# Editing a nanobody against a nitrite reductase

The target is nitrite reductase from a Chromatiales bacterium, possibly a single domain of it: MAKILIANRLTDGLVVFYAVDGNWVESIATGQMTFDDAAADRLLAAGLADEHSNRVIDPRLIDVTKTAGKLIPAVLREAIRAHGPTIAVDRTL

The starting nanobody, numbered sequentially along its chain: QVQLQESGGGLVQAGGSLRLSCAASGRSISTDLMGWFRQAPGKEREFVAAIGASGSPTNYADSVKGRFTISRDNAKNTVYLQMNSLKPEDTAVYYCAAFERKPSGRIDRYWGQGTQVTVSS

The predicted pose of the binder on its target:
């Protein structure tokens, strides 16, 4: 399952995603996807470095799936399956 | 649970070298991302280096690139930090950390107690 790196931005608390260019962005669509453990380790190490430079807090890897061309967190997809589509999609862990 | 024990710290002159070791017990760290962090007096803890589970990739803070080398020996359940060309600004308590990726996607974090490195000018 593909993973992306997510965190909370220190300055405003917003959920942000680690993009291919090394910036933290607010859109999940720009999240850098990883498909193996070495690539996941590389993203996590970058996130940890940025946490200790006080750019973000709580970097973590989340599983994503691609549905109709959009990246969707696997946890949210399972919640929608169990509870229906009324789950707010702009709140992530 | 994993327990991490750092060793190899001490007092060294500027330009000198030290090798830190981090021995893990309680479980294997062979699947963990491992890292070194440091905290100077009055400063927040900062990232130094990280190494992937298989010995790659490696990642370094800009301030230590070319001087420090992280390595691991999974058979000995141990991580190392070779510190060369030491500077007074490298003076800090150095912490080993293990980052366990859970199947759920959570990252569990484990910290050692730290070892003091003091670089005299």
């Amino acid at each position: 399952m593909a993973k992306i790196l997510i965190a909370n931005r220190l300055t405003d608390g917003l959920v942000v995603f680690y993009a291919v260019d090394g910036n933290w962005v607010e859109s999940i669509a720009t999240g850098q996807m990883t498909f193996d453990d070495a690539a996941a380790d590389r993203l996590l190490a970058a996130g940890l470095a940025d946490e200790h430079s006080n750019r973000v807090i709580d970097p973590r890897l989340i599983d994503v799936t691609k549905t109709a061309g959009k990246l969707i967190p696997a946890v949210l997809r399972e919640a929608i399956r169990a509870h229906g589509p009324t789950i707010a999609v702009d709140r992530t862990l | 649970q994993v327990q991490l024990q750092e060793s190899g710290g001490g007092l060294v002159q500027a330009g000198g070298s030290l090798r830190l070791s981090c021995a893990a017990s309680g479980r294997s760290i062979s699947t963990d991302l491992m890292g070194w962090f440091r905290q100077a007096p009055g400063k927040e803890r900062e990232f130094v280096a990280a190494i992937g589970a298989s010995g790659s990739p490696t990642n370094y803070a800009d301030s230590v690139k070319g001087r420090f080398t992280i390595s691991r020996d999974n058979a000995k359940n141990t991580v190392y930090l070779q510190m060369n060309s030491l500077k007074p600004e490298d003076t800090a308590v150095y912490y080993c950390a293990a980052f366990e990726r859970k199947p759920s996607g959570r990252i569990d974090r484990y910290w050692g107690q730290g070892t003091q490195v003091t670089v005299s000018s």

The structures and binding effects described here are plausible, but all are computed, not measured.

## N to V at position 59

The first mutant changes N to V at position 59, in CDR2, and predicted affinity increases sharply. Both side chains rest against A45 on a target helix. An alanine methyl offers an amide no hydrogen bond, so valine probably makes the same contact at a lower cost in lost hydration. This mutant becomes the reference, the best design so far and the base for further edits.

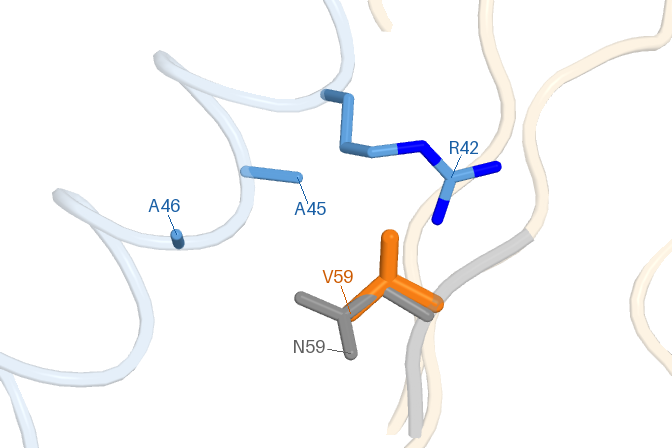
N to V at position 59 near target R42, A45 and A46, with the old side chain gray, the new one orange and target residues blue. Throughout, dashed lines are the polar contacts of just the one model drawn; only those that persist from model to model count as bonds in the text.

## V to N at position 59, R to Y at position 101

Pairing V to N at position 59 with R to Y at position 101, in CDR3, decreases predicted affinity steeply. No reliable complex emerges. In the reference, R101 forms salt bridges with target D37 and D41 and lies against L44; tyrosine cannot supply that charge. Restoring N59 is already expected to be costly, but the starting design docks with it, so Y101 probably adds damage of its own. Neither edit is kept.

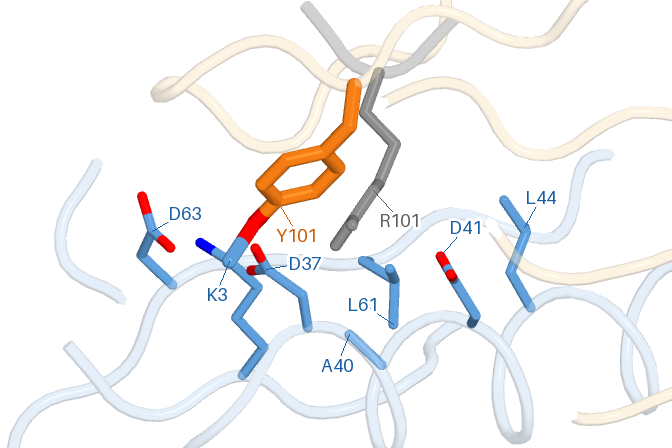
R to Y at position 101, with target residues including D37, D41 and L44.

## I to T at position 107

With I to T at position 107, in CDR3, predicted affinity decreases. I107 packs against target L44 and R60, whereas T107 sits against L61 and shares a main-chain hydrogen bond with it. Contacts also shift elsewhere: binder F99 picks up target L44, for instance, while binder F37 loses target H52. The new bond apparently does not repay the loss of nonpolar packing, and I107 stays.

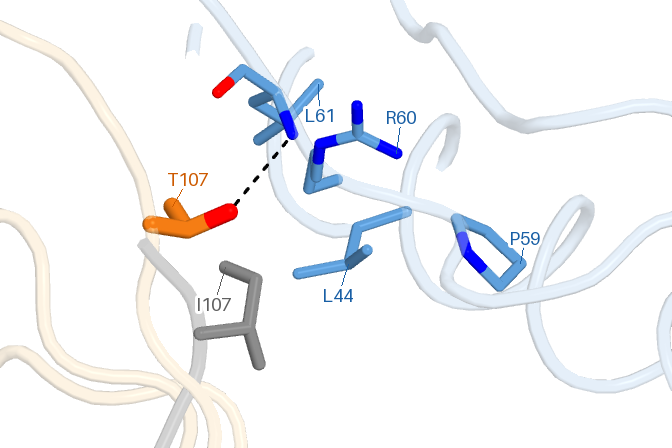
I to T at position 107, beside target L44, R60 and L61.

## G to Y at position 105

Predicted affinity decreases with G to Y at position 105, also in CDR3. The glycine only grazes target R60 and L61, while tyrosine reaches I62, D63 and V75. However, binder R101 loses its salt bridge to target D37, which may outweigh the added surface. The reference is unchanged.

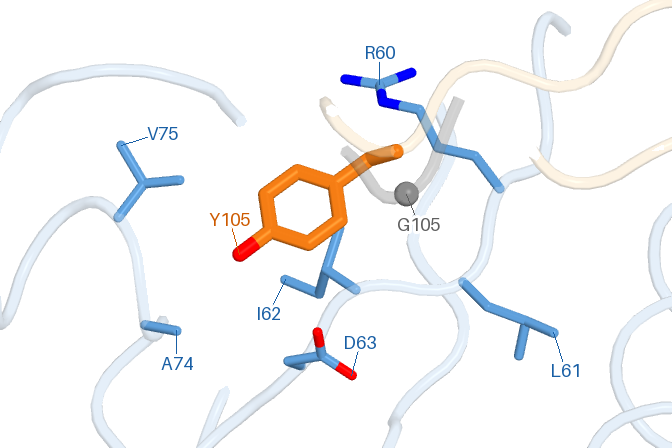
G to Y at position 105, with target I62, D63 and V75 among the residues drawn.

## D to F at position 32, I to V at position 107

This mutant combines D to F at position 32, in CDR1, with I to V at position 107, and predicted affinity increases. Neither residue at 32 makes a lasting contact with the target. V107 keeps the packing against target L44 and R60 with a shorter side chain. Elsewhere, framework R45 gains a hydrogen bond to target H52, and binder P57 leaves target D41. This comparison cannot apportion the gain between the edits, and both enter the reference.

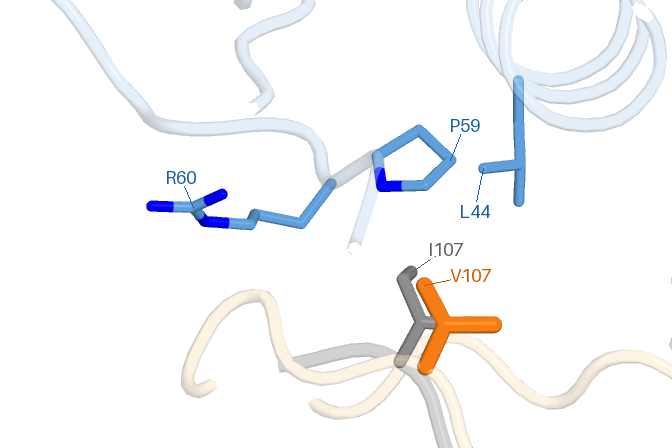
I to V at position 107, beside target L44, P59 and R60.

## L to P at position 33

Changing L to P at position 33, in CDR1, brings a large decrease in predicted affinity. L33 lies across D41, L44 and A45 of the target helix, and the mutant has no dependable docked position. Proline lacks leucine's reach and restricts the backbone, so it could spoil both the packing and the loop's shape. The leucine is retained.

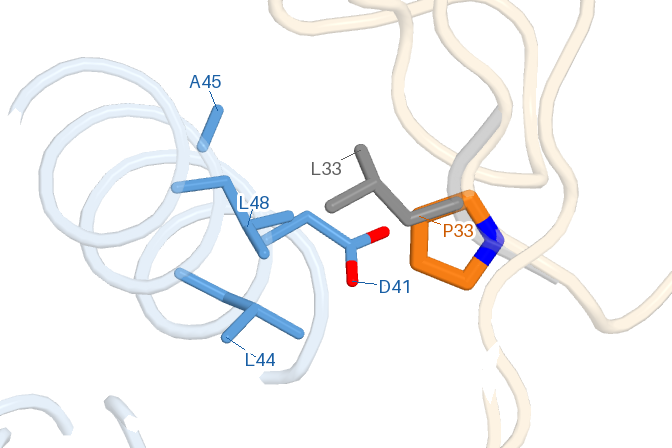
L to P at position 33, overlaid on the reference pose near target D41, L44, A45 and L48.

## A to E at position 53

For A to E at position 53, in CDR2, predicted affinity decreases markedly. The backbone hydrogen bond to target D41 survives, but the new carboxylate sits close to those of D37 and D41, making repulsion the likely cause. Binder R45 also loses its hydrogen bond to target H52, although binder P57 regains contact with D41. The reference keeps A53.

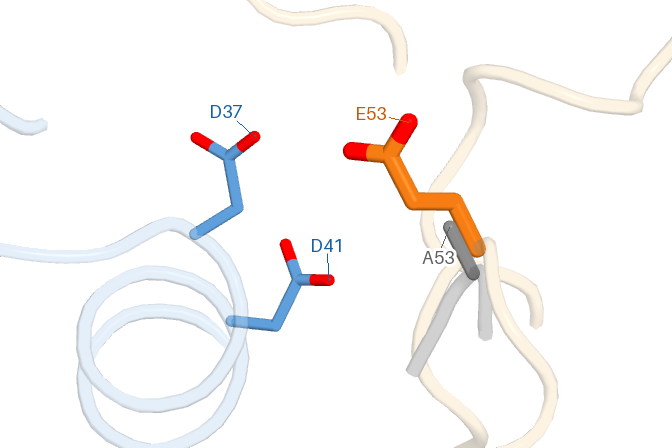
A to E at position 53, next to target D37 and D41.

## G to W at position 105

The edit G to W at position 105 decreases predicted affinity substantially. Where glycine hardly meets the target, tryptophan packs against I62 and V75, and binder P57 again touches target D41. These contacts do not explain the loss, though the bulky indole may be awkward to accommodate in this loop. The edit is dropped.

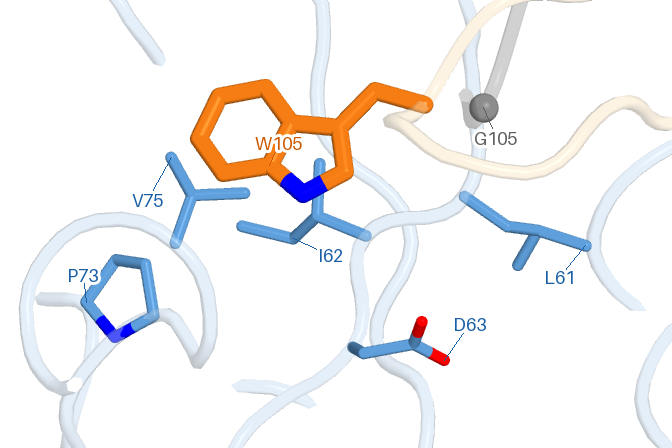
G to W at position 105, with target residues including I62, D63 and V75.

## G to Y at position 105, alongside F32 and V107

When G to Y at position 105 is made in the reference carrying F32 and V107, predicted affinity increases. The tyrosine again replaces a glancing contact with packing on target I62, D63 and V75. This time it also hydrogen-bonds to D63, and binder R101 keeps its bridge to target D37.

The same edit thus has opposite effects in two backgrounds. Perhaps the smaller residue at 107 lets the loop settle so that the hydroxyl finds D63, a bond tryptophan does not make in this background. Y105 joins the reference.

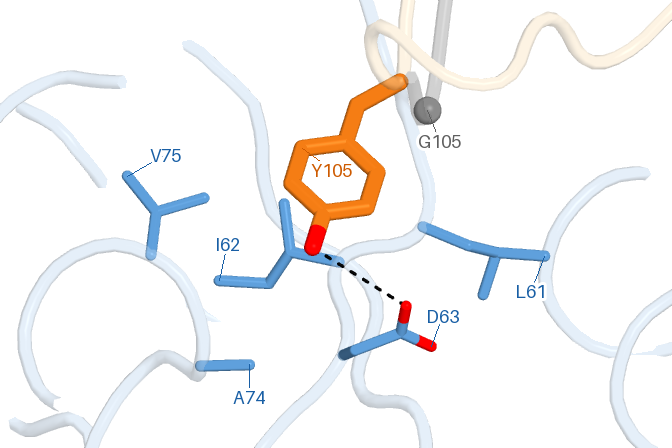
G to Y at position 105, among target L61, I62, D63, A74 and V75.

## L to R at position 33, G to R at position 52

Together, L to R at position 33 and G to R at position 52, in CDR2, cause a large decrease in predicted affinity. The complex can no longer be placed with confidence. In the reference, L33 covers target D41, L44 and A45, and G52 just brushes D41. Arginine might seem a natural partner for that aspartate, but these long, charged side chains may not fit so close to the helix. This mutant cannot separate their effects, and both are discarded.

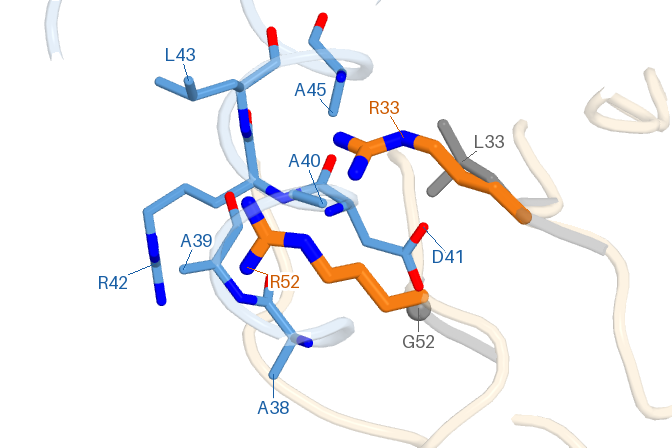
L to R at position 33 and G to R at position 52, overlaid on the reference pose near target A38, D41, R42 and A45.

## V to I at position 107

Reverting V to I at position 107 decreases predicted affinity. Both residues pack against target L44 and R60, so the contacts give no clear reason; isoleucine's extra carbon may crowd the site. This isolates a preference for valine, at least with F32 and Y105 present, and leaves the contribution of F32 unknown. V107 remains.

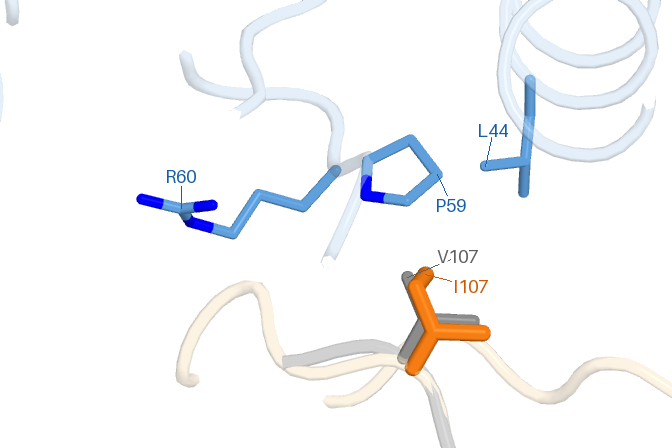
V to I at position 107, beside target L44, P59 and R60.

## F to L at position 99

With F to L at position 99, in CDR3, predicted affinity decreases heavily. F99 packs against L48 on the target helix, and the leucine mutant yields no trustworthy binding mode. Since leucine is also nonpolar, the ring's size or flat shape seems to matter. The reference holds on to F99.

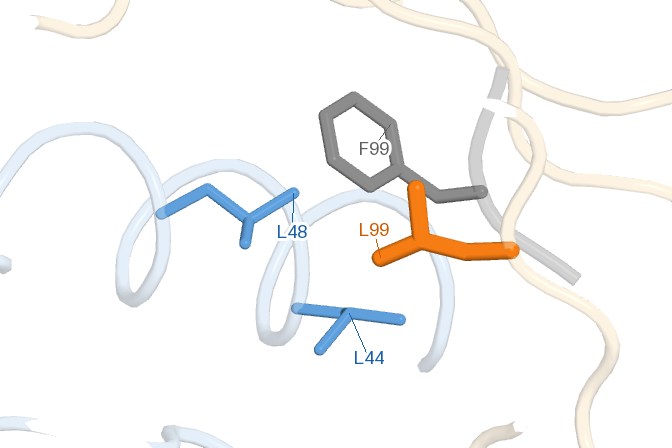
F to L at position 99, near target L44 and L48.

## F to I at position 99

A large decrease in predicted affinity follows F to I at position 99. Isoleucine still touches target L48. Binder R101 gains a salt bridge to target D41, while binder R45 loses its hydrogen bond to target H52. Taken with the leucine result, this suggests that a smaller, branched side chain fills the space less well than the ring. F99 stays in place.

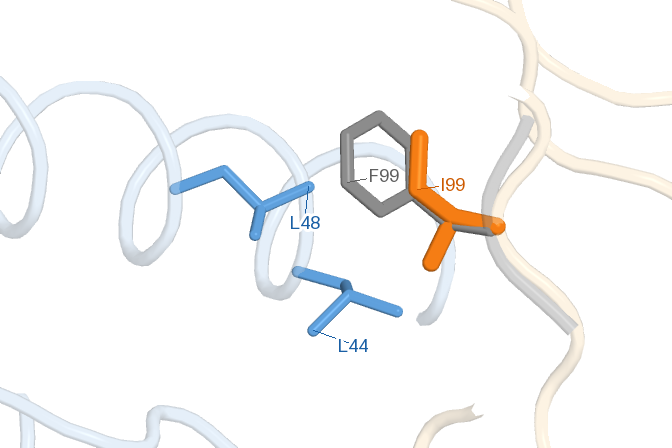
F to I at position 99, near target L44 and L48.

## G to R at position 52

On its own, G to R at position 52 decreases predicted affinity drastically. The glycine's light contact with target D41 gives way to a model with no settled docking. This edit is therefore enough to produce a loss like the double arginine mutant's, although R33 alone remains untested. Glycine probably leaves room for the helix to approach, and it is kept.

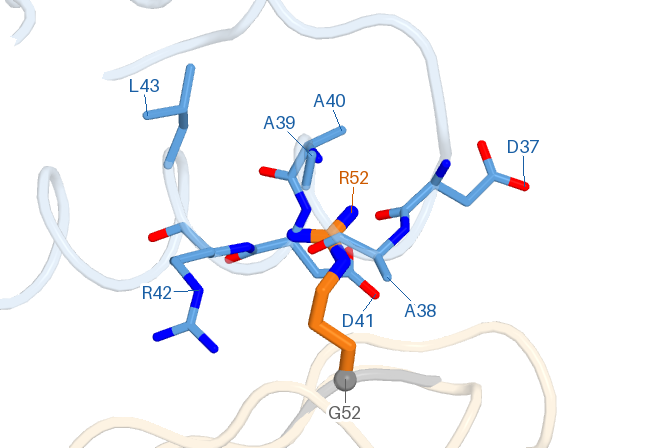
G to R at position 52, overlaid on the reference pose near target D37, A38, D41 and R42.

## R to S at position 109

Predicted affinity decreases sharply with R to S at position 109, in CDR3. R109 forms a salt bridge with target E51, and the serine mutant has no convincing bound arrangement. Serine has neither the length nor the charge to replace it, which suggests that this pair helps anchor the loop. The edit is not adopted.

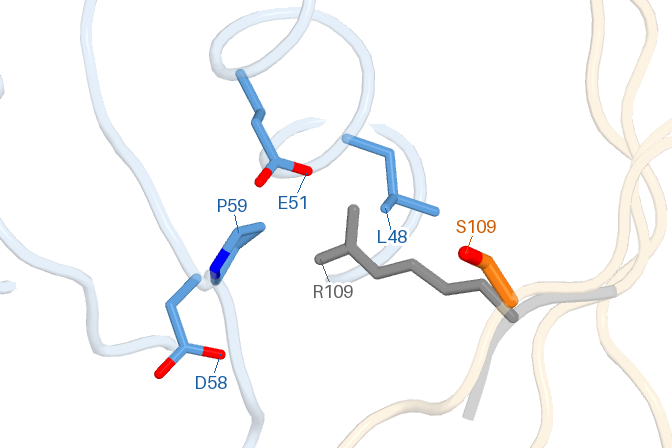
R to S at position 109, with target L48, E51, D58 and P59.

## R to E at position 101

Reversing the charge, R to E at position 101, gives a large decrease in predicted affinity. R101 bridges to target D37 and packs against L44 and L61, despite lying near the positive K3. With glutamate, the pose becomes unreliable. Any attraction to K3 is presumably outweighed by losing the bridge and facing D37 and D41 with a like charge. R101 is retained.

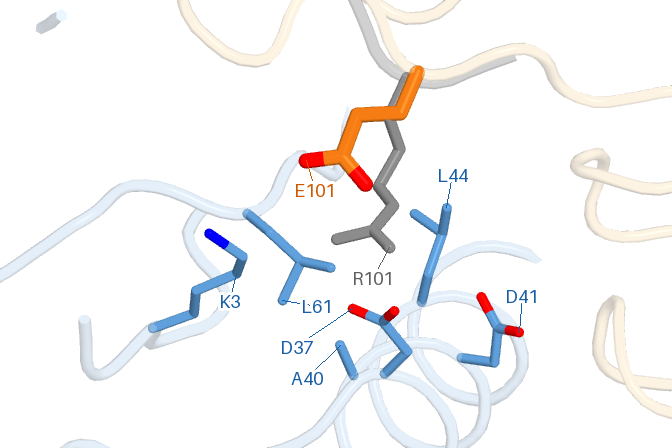
R to E at position 101, overlaid on the reference pose near target K3, D37, D41, L44 and L61.

## The resulting design

The best design overall carries D to F at position 32, N to V at position 59, G to Y at position 105 and I to V at position 107. Its predicted affinity is far above the starting design's, and its interface is modelled with confidence.

Its sequence is: QVQLQESGGGLVQAGGSLRLSCAASGRSISTFLMGWFRQAPGKEREFVAAIGASGSPTVYADSVKGRFTISRDNAKNTVYLQMNSLKPEDTAVYYCAAFERKPSYRVDRYWGQGTQVTVSS

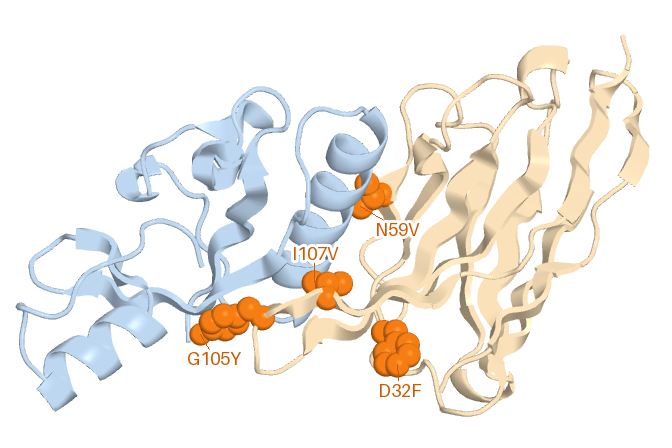
The whole final complex, with the target pale blue, the binder pale orange and the side chains that differ from the start as orange spheres.

## What this target wants from a binder

The predictions favor well-fitted nonpolar side chains over target L44, A45 and L48: leucine at binder position 33, valine at 59 and 107, and phenylalanine at 99. On either side of this patch they favor arginines, with binder R101 meeting target D37 and binder R109 meeting target E51. Tyrosine at 105 extends the interface to target I62, D63 and V75, but helps only in the background with F32 and V107, where it hydrogen-bonds to D63. Framework F37, R45 and W111 gather around target H52, though no edit tests them.

Near target D41, the predictions favor keeping binder G52 and A53 small and neutral. They argue against acidic residues at 53 or 101, arginine at 52, proline at 33, leucine or isoleucine at 99, tryptophan at 105, threonine at 107 and serine at 109.